# Substitutions in a minibinder against mitochondrial ribosomal protein S6

The starting design was an 87-residue minibinder that laid two helices and an N-terminal loop against mitochondrial ribosomal protein S6 from Polytomella. All structures and binding outcomes here were computed, and none came from measurement.

Target sequence: MPLYELLCLVKPLAKPEVATLMKGVGQRVLSKGGFITEVQSYGEQQLAYDIRRPFERYPSAHIFKMEFAAPTDSVAPLINDFKINEKFLRWVILKRPTYKRTIEELMEEVKAQENEEAKATQSA

Starting binder: MPRYSEEELEVLLDLFKEQLAALRKLLEEARQNGSSAPGFRAHYRFLIRELDRVARRVDDSEAYAELRRMKEEAKDLFDEFEKERSQ

Predicted starting complex, target first:
Amino acid sequence: MPLYELLCLVKPLAKPEVATLMKGVGQRVLSKGGFITEVQSYGEQQLAYDIRRPFERYPSAHIFKMEFAAPTDSVAPLINDFKINEKFLRWVILKRPTYKRTIEELMEEVKAQENEEAKATQSA
Amino acid sequence: MPRYSEEELEVLLDLFKEQLAALRKLLEEARQNGSSAPGFRAHYRFLIRELDRVARRVDDSEAYAELRRMKEEAKDLFDEFEKERSQ
Repeated sequence: MPLYELLCLVKPLAKPEVATLMKGVGQRVLSKGGFITEVQSYGEQQLAYDIRRPFERYPSAHIFKMEFAAPTDSVAPLINDFKINEKFLRWVILKRPTYKRTIEELMEEVKAQENEEAKATQSA
Repeated sequence: MPRYSEEELEVLLDLFKEQLAALRKLLEEARQNGSSAPGFRAHYRFLIRELDRVARRVDDSEAYAELRRMKEEAKDLFDEFEKERSQ
């Protein structure tokens, strides 16, 4: 089973509500026969650039990381869960590199994924 | 290296409970269907390793005791699995 690093940016909700979101991600991984190997919360962080929604801007987000092992076919359903839940603002899932990425490196991957998704939308 | 926050520990403990339940379910499936229970040993090894790793980074005595209890249950499930395979 491949190993993954997941970074999530969620609305700056109260800690119990964020814990519920983290548990939900973990439960999805476990339901596919995966394993959780690490959980890390970075708390509420000020963002270099606001995350924008039609009626709201988010100058901060609660950021957490999860490391996990899971079947490759479990990744797409997990991404869909993020897409349909408005509390998830941004995310990136990467296969674990030979070294662990810093939060700064993971945020660069979030921005890179955003650019690719914007290009794909324009091609429609 | 850094110790777990209260938030991180709450999440980890709940997810460990679910991983232990999944291990228990794998054993029950092997009993009912005569299956080889593929992945039982791998699941056990991961769970024990992660329980031990987390326990080294926990200051709270209640959380530590809960991690120890889960480790003991996982070991009991493993012993049952190995005994049934040898019989």

Binder helix 1 ran along a target helix and its neighbouring strands. Binder V11, L12 and L15 formed a nonpolar centre over target A19, M22, K23, G26, I36 and V39. Around it, binder E7 and E8 hydrogen-bonded to target S41, binder E10 and D14 formed salt bridges with target K23, and binder Q19 reached the backbone of target I36. Helix 2 followed the target strand from F35 to E38, where binder R53, R57 and the loop residue Y4 converged.

## Variant 1: E to F at position 10

Entry — E to F at position 10, binder against the target: a predicted regression from the running best. Binder E10, in helix 1, had rested against target K23 and formed a salt bridge with it. F10 could not be placed with confidence, so its contacts were unknown, but losing the charge pair was a plausible cost. The starting design remained the running best.

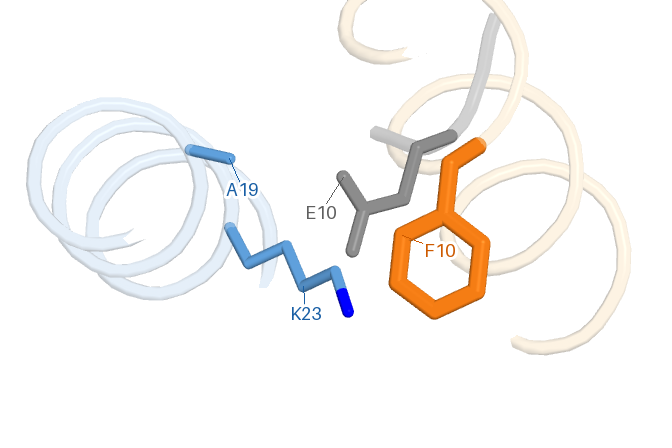
E to F at binder position 10, with the old side chain in gray, the new one in orange and target A19 and K23 in blue. These views use one predicted model apiece and draw its polar contacts as dashes; the discussion ignores those that don't recur across predictions.

## Variant 2: Y to K at position 4

Introducing Y to K at position 4 into the binder left its predicted affinity for the target about unchanged. The loop tyrosine had leaned on target E38 and hydrogen-bonded to it. Lysine instead made a salt bridge with E38 and a hydrogen bond to the backbone of target V39, apparently an even trade. The substitution was not carried forward.

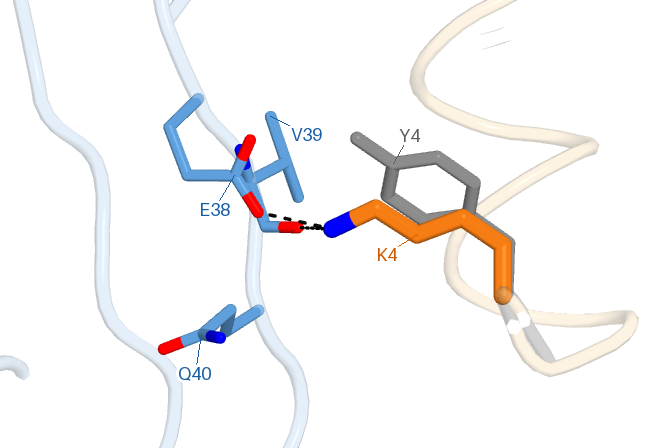
Y to K at binder position 4, beside target E38, V39 and Q40.

## Variant 3: E to L at position 7

With E to L at position 7, the modelled association of the binder with the target seemed to improve greatly. Binder E7, early in helix 1, had hydrogen-bonded to target S41 and H62. Leucine gave up those bonds and settled against target A19, M22 and S41. Covering this largely nonpolar patch was probably worth more than polar bonds that compete with water. This variant became the running best.

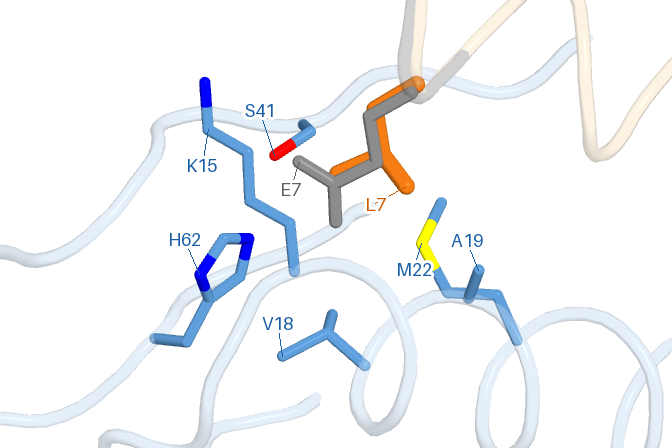
E to L at binder position 7, among target K15, V18, A19, M22, S41 and H62.

## Variant 4: A to E at position 42

In the variant with A to E at position 42, predicted recognition of the target was poorer. Neither alanine nor glutamate kept a lasting contact with the target from this helix 2 position, so the contacts did not explain the result. A42 was retained.

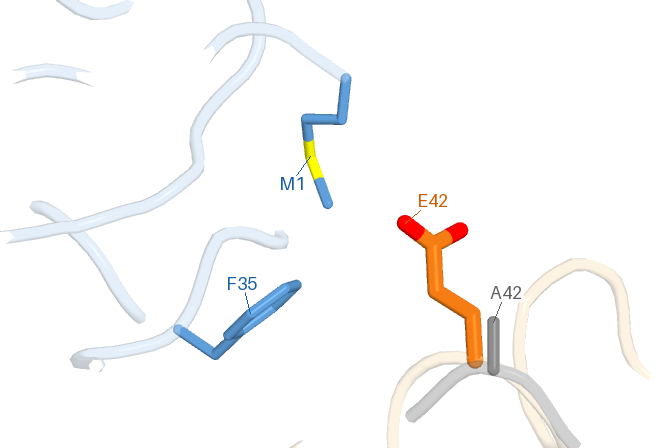
A to E at binder position 42, with the old binder laid onto the new pose and target M1 and F35 drawn.

## Variant 5: E to H at position 8

Entry — E to H at position 8, binder against the target: a large predicted regression from the running best. In helix 1 of the running best, E8 lay against target V39 and Q40 and hydrogen-bonded to the backbone of target S41. The placement of histidine was uncertain. Its ring may have been unable to reproduce the glutamate's backbone bond, and E8 stayed.

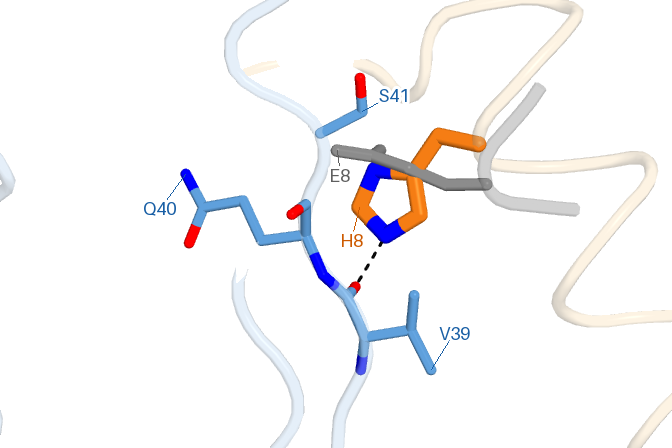
E to H at binder position 8, near target V39, Q40 and S41.

## Variant 6: Y to N at position 4

Introducing Y to N at position 4 sharply decreased the binder's predicted affinity. The tyrosine's contacts with target E38 gave way to a backbone-to-backbone hydrogen bond with target S41, and binder M1 came to rest on target Y42, Q45 and I103. Meanwhile, binder R57 lost its salt bridge with target E38, and binder E10 its packing against target K23. The loop appeared to have rearranged at the expense of existing contacts. Y4 was kept.

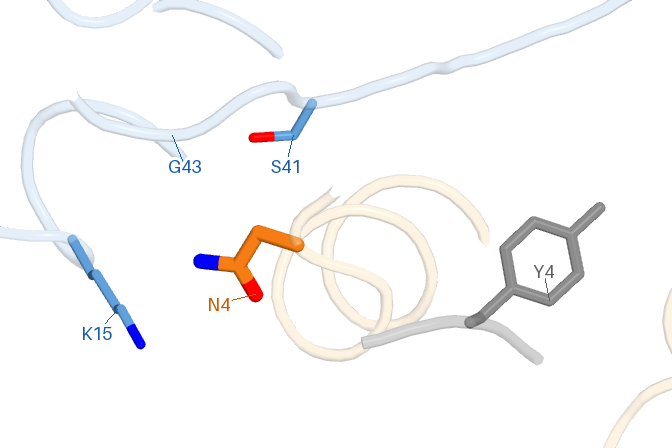
Y to N at binder position 4, with the old binder laid onto the new pose and target K15, S41 and G43 drawn.

## Variant 7: L to D at position 15

With L to D at position 15, the modelled association seemed to deteriorate severely. Binder L15, in helix 1, had covered target G26 and I36, whereas aspartate reached only I36. Target K23 also lost its packing with binder V11 and its salt bridge with binder D14, and the hydrogen bond from binder E18 to target Q27 disappeared. A charge in the nonpolar centre was probably costly to bury and unsettled its neighbours. The substitution was dropped.

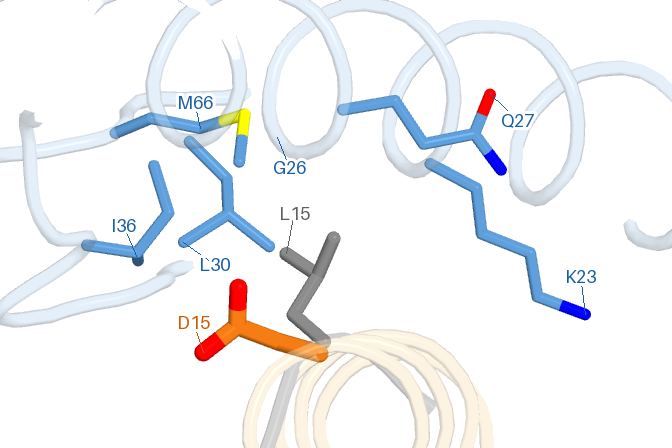
L to D at binder position 15, facing target K23, G26, Q27, L30, I36 and M66.

## Variant 8: E to D at position 10

In the variant with E to D at position 10, predicted recognition of the target was essentially intact. The shorter acid kept the salt bridge with target K23 but no longer lay along its side chain. Binder D14 lost its own bridge to that lysine, while binder L15 gained contact with target L30. Set beside the phenylalanine result, this suggested that charge mattered more here than length. The running best kept E10.

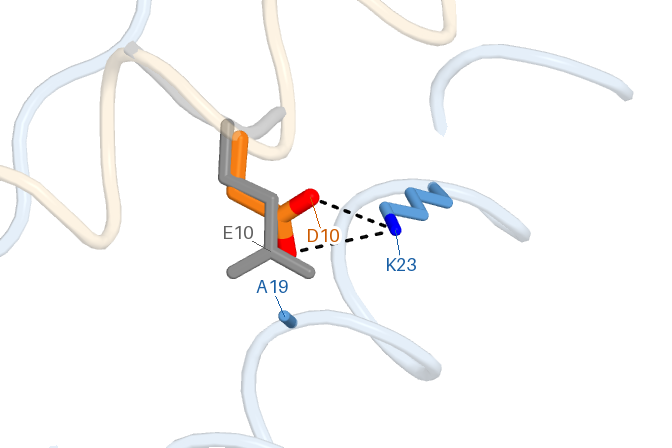
E to D at binder position 10, beside target A19 and K23.

## Variant 9: D to Q at position 14

Entry — D to Q at position 14, binder against the target: no appreciable predicted change from the running best. Glutamine preserved this helix 1 position's packing against target K23 but gave up the salt bridge. That bridge seemed dispensable, perhaps because binder E10 already paired with the same lysine. D14 remained in place.

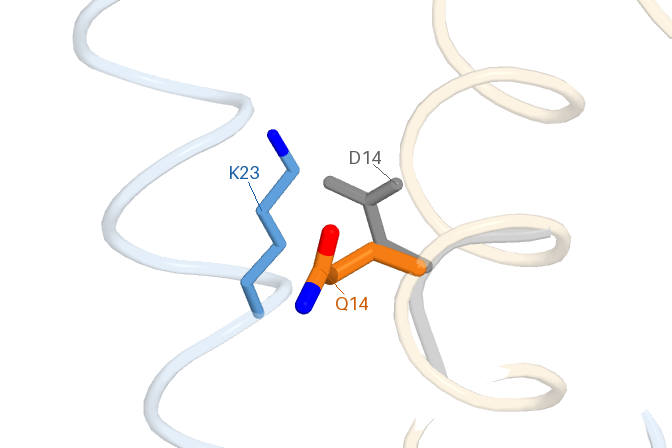
D to Q at binder position 14, next to target K23.

## Variant 10: Y to R at position 4

Introducing Y to R at position 4 decreased the binder's computed affinity. Arginine replaced the tyrosine's hydrogen bond and packing at target E38 with a salt bridge. Lysine had broken even, but it had also bonded to the backbone of target V39 and was tried before binder L7 was present. A charge pair alone apparently did not make up for the ring, and Y4 stayed.

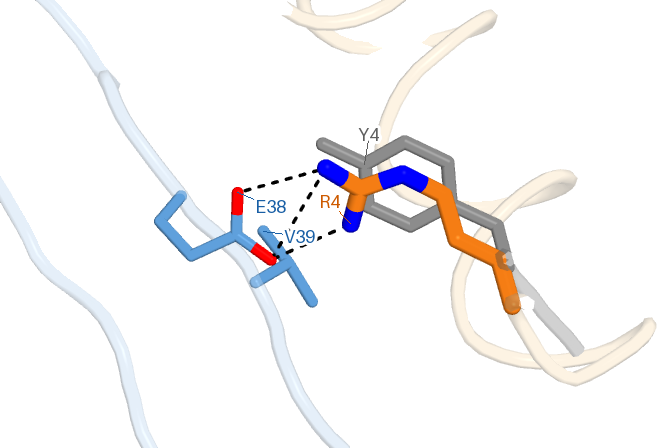
Y to R at binder position 4, near target E38 and V39.

## Variant 11: L to F at position 15

With L to F at position 15, the modelled association seemed to deteriorate. The ring kept leucine's contacts with target G26 and I36 and also reached target K23, L30, V39 and M66. However, binder V11 lost its packing and binder D14 its salt bridge at target K23, and binder E18 shifted its packing from target Q27 to L30. The extra bulk may have pushed neighbouring residues out of place despite touching more of the target. L15 was retained.

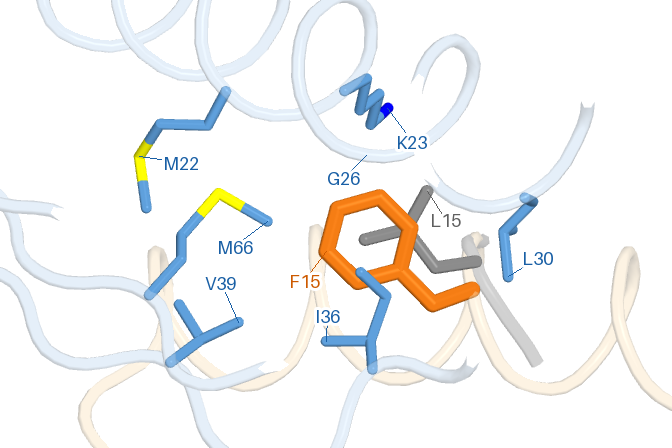
L to F at binder position 15, among target M22, K23, G26, L30, I36, V39 and M66.

## Variant 12: Q to E at position 19

In the variant with Q to E at position 19, predicted recognition of the target was poorer. Both side chains reached from helix 1 to target L30, but only glutamine hydrogen-bonded to the backbone of target I36. An amide can donate a hydrogen to a backbone carbonyl and a carboxylate cannot, which likely explained the difference. Q19 was kept.

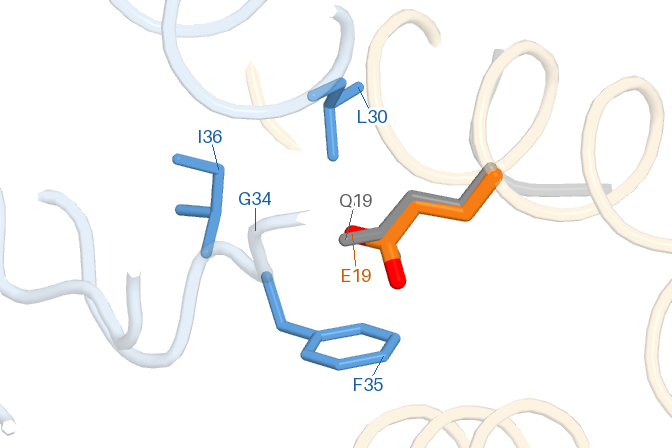
Q to E at binder position 19, beside target L30, G34, F35 and I36.

## Variant 13: L to V at position 7

Entry — L to V at position 7, binder against the target: a steep predicted regression from the running best. Valine touched target K15 and A19 but lost leucine's contacts with target M22 and S41. Nonpolar character alone seemed insufficient, and reaching M22, which glutamate had also missed, may have been decisive. Valine's lower helix propensity could have added to the cost. L7 stayed.

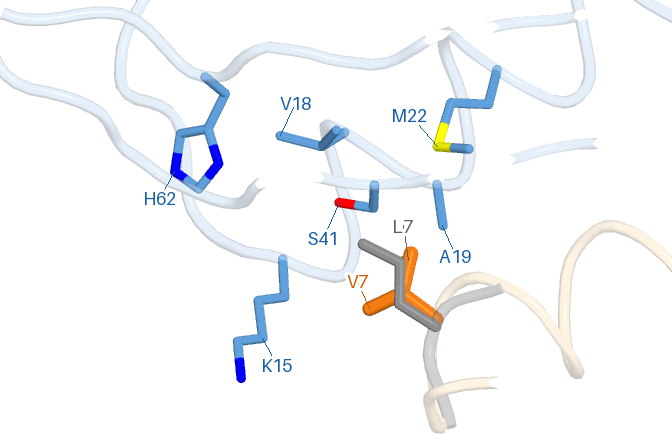
L to V at binder position 7, among target K15, V18, A19, M22, S41 and H62.

## Variant 14: E to Y at position 50

Introducing E to Y at position 50 left the binder's predicted affinity about the same. Glutamate and tyrosine each rested on target T37, suggesting that this helix 2 contact depended little on charge or aromatic character. The substitution was not adopted.

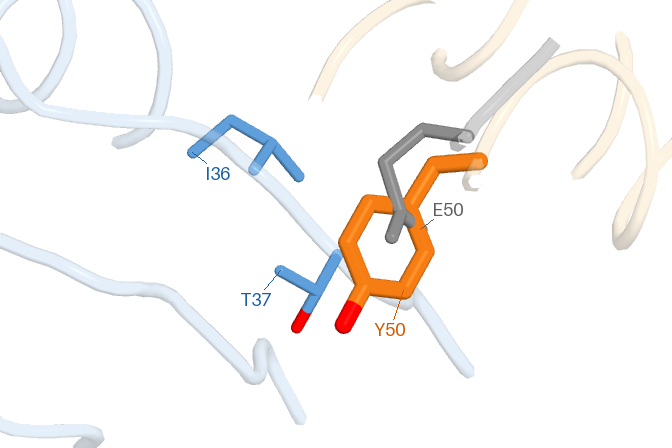
E to Y at binder position 50, near target I36 and T37.

## Variant 15: L to G at position 12

With L to G at position 12, the modelled association seemed to deteriorate greatly. Leucine had covered target V39, while glycine held no stable contact. Binder Y4 also let go of target E38, and binder L15 of target I36, although binder R53 and Q19, respectively, gained packing on those residues. Glycine probably left a gap and loosened helix 1. L12 was retained.

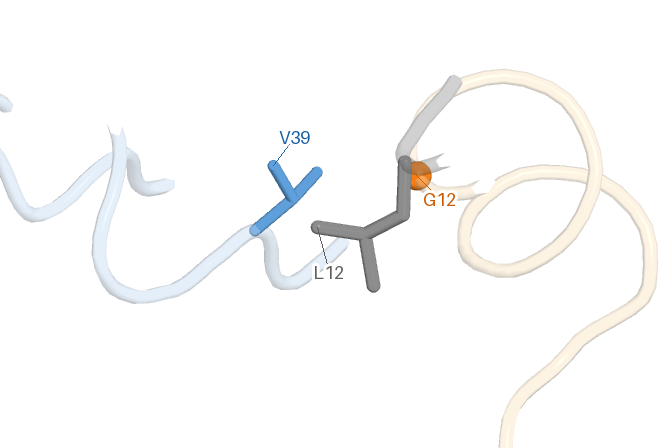
L to G at binder position 12, opposite target V39.

## Variant 16: L to Y at position 47

In the variant with L to Y at position 47, predicted recognition of the target was better. Binder L47, in helix 2, had made no persistent contact, whereas tyrosine reached target F35. Binder Q19 and E50 also closed onto F35 as binder H43 came away. The larger aromatic side chain seemed to help enclose the target's ring, and this variant became the running best.

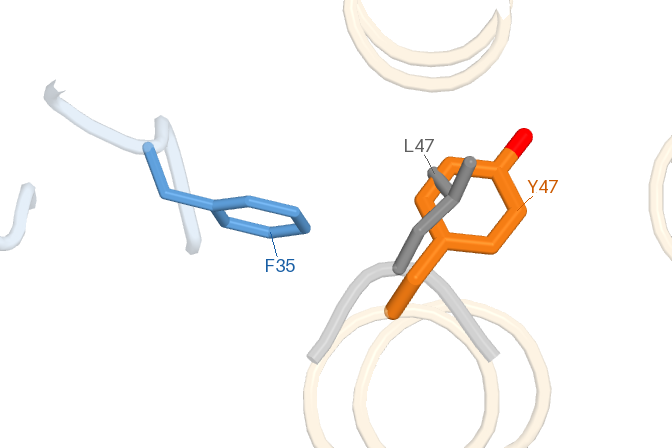
L to Y at binder position 47, beside target F35.

## The final design

The best design overall carried E to L at position 7 and L to Y at position 47. It was predicted to bind far better than the starting design, and its interface was modelled with confidence.

Final binder: MPRYSELELEVLLDLFKEQLAALRKLLEEARQNGSSAPGFRAHYRFYIRELDRVARRVDDSEAYAELRRMKEEAKDLFDEFEKERSQ

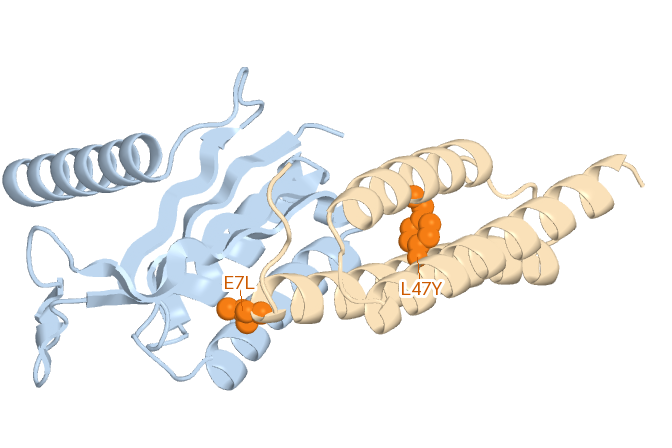
The whole final complex, with the target in pale blue, the binder in pale orange and the substituted side chains L7 and Y47 as orange spheres.

## What this target wants from a binder

The predictions favoured a closely fitted nonpolar face on binder helix 1, with leucine at position 7 against target A19 and M22, at position 12 over target V39, and at position 15 against target G26 and I36. On helix 2, they favoured tyrosine at position 47 to meet target F35.

Around that centre, they preferred binder E8 and Q19, which bonded to the target backbone at S41 and I36, and an acid at position 10 for target K23. Tyrosine at position 4 suited target E38, with lysine comparable in the starting design. Binder positions 14 and 50 each tolerated the one substitution tried.

The predictions disfavoured shortening the side chain at binder position 7, removing it at 12, and adding charge or bulk at 15. They also went against asparagine or arginine at 4, histidine at 8, phenylalanine at 10, and glutamate at 19 or, for unclear reasons, at 42.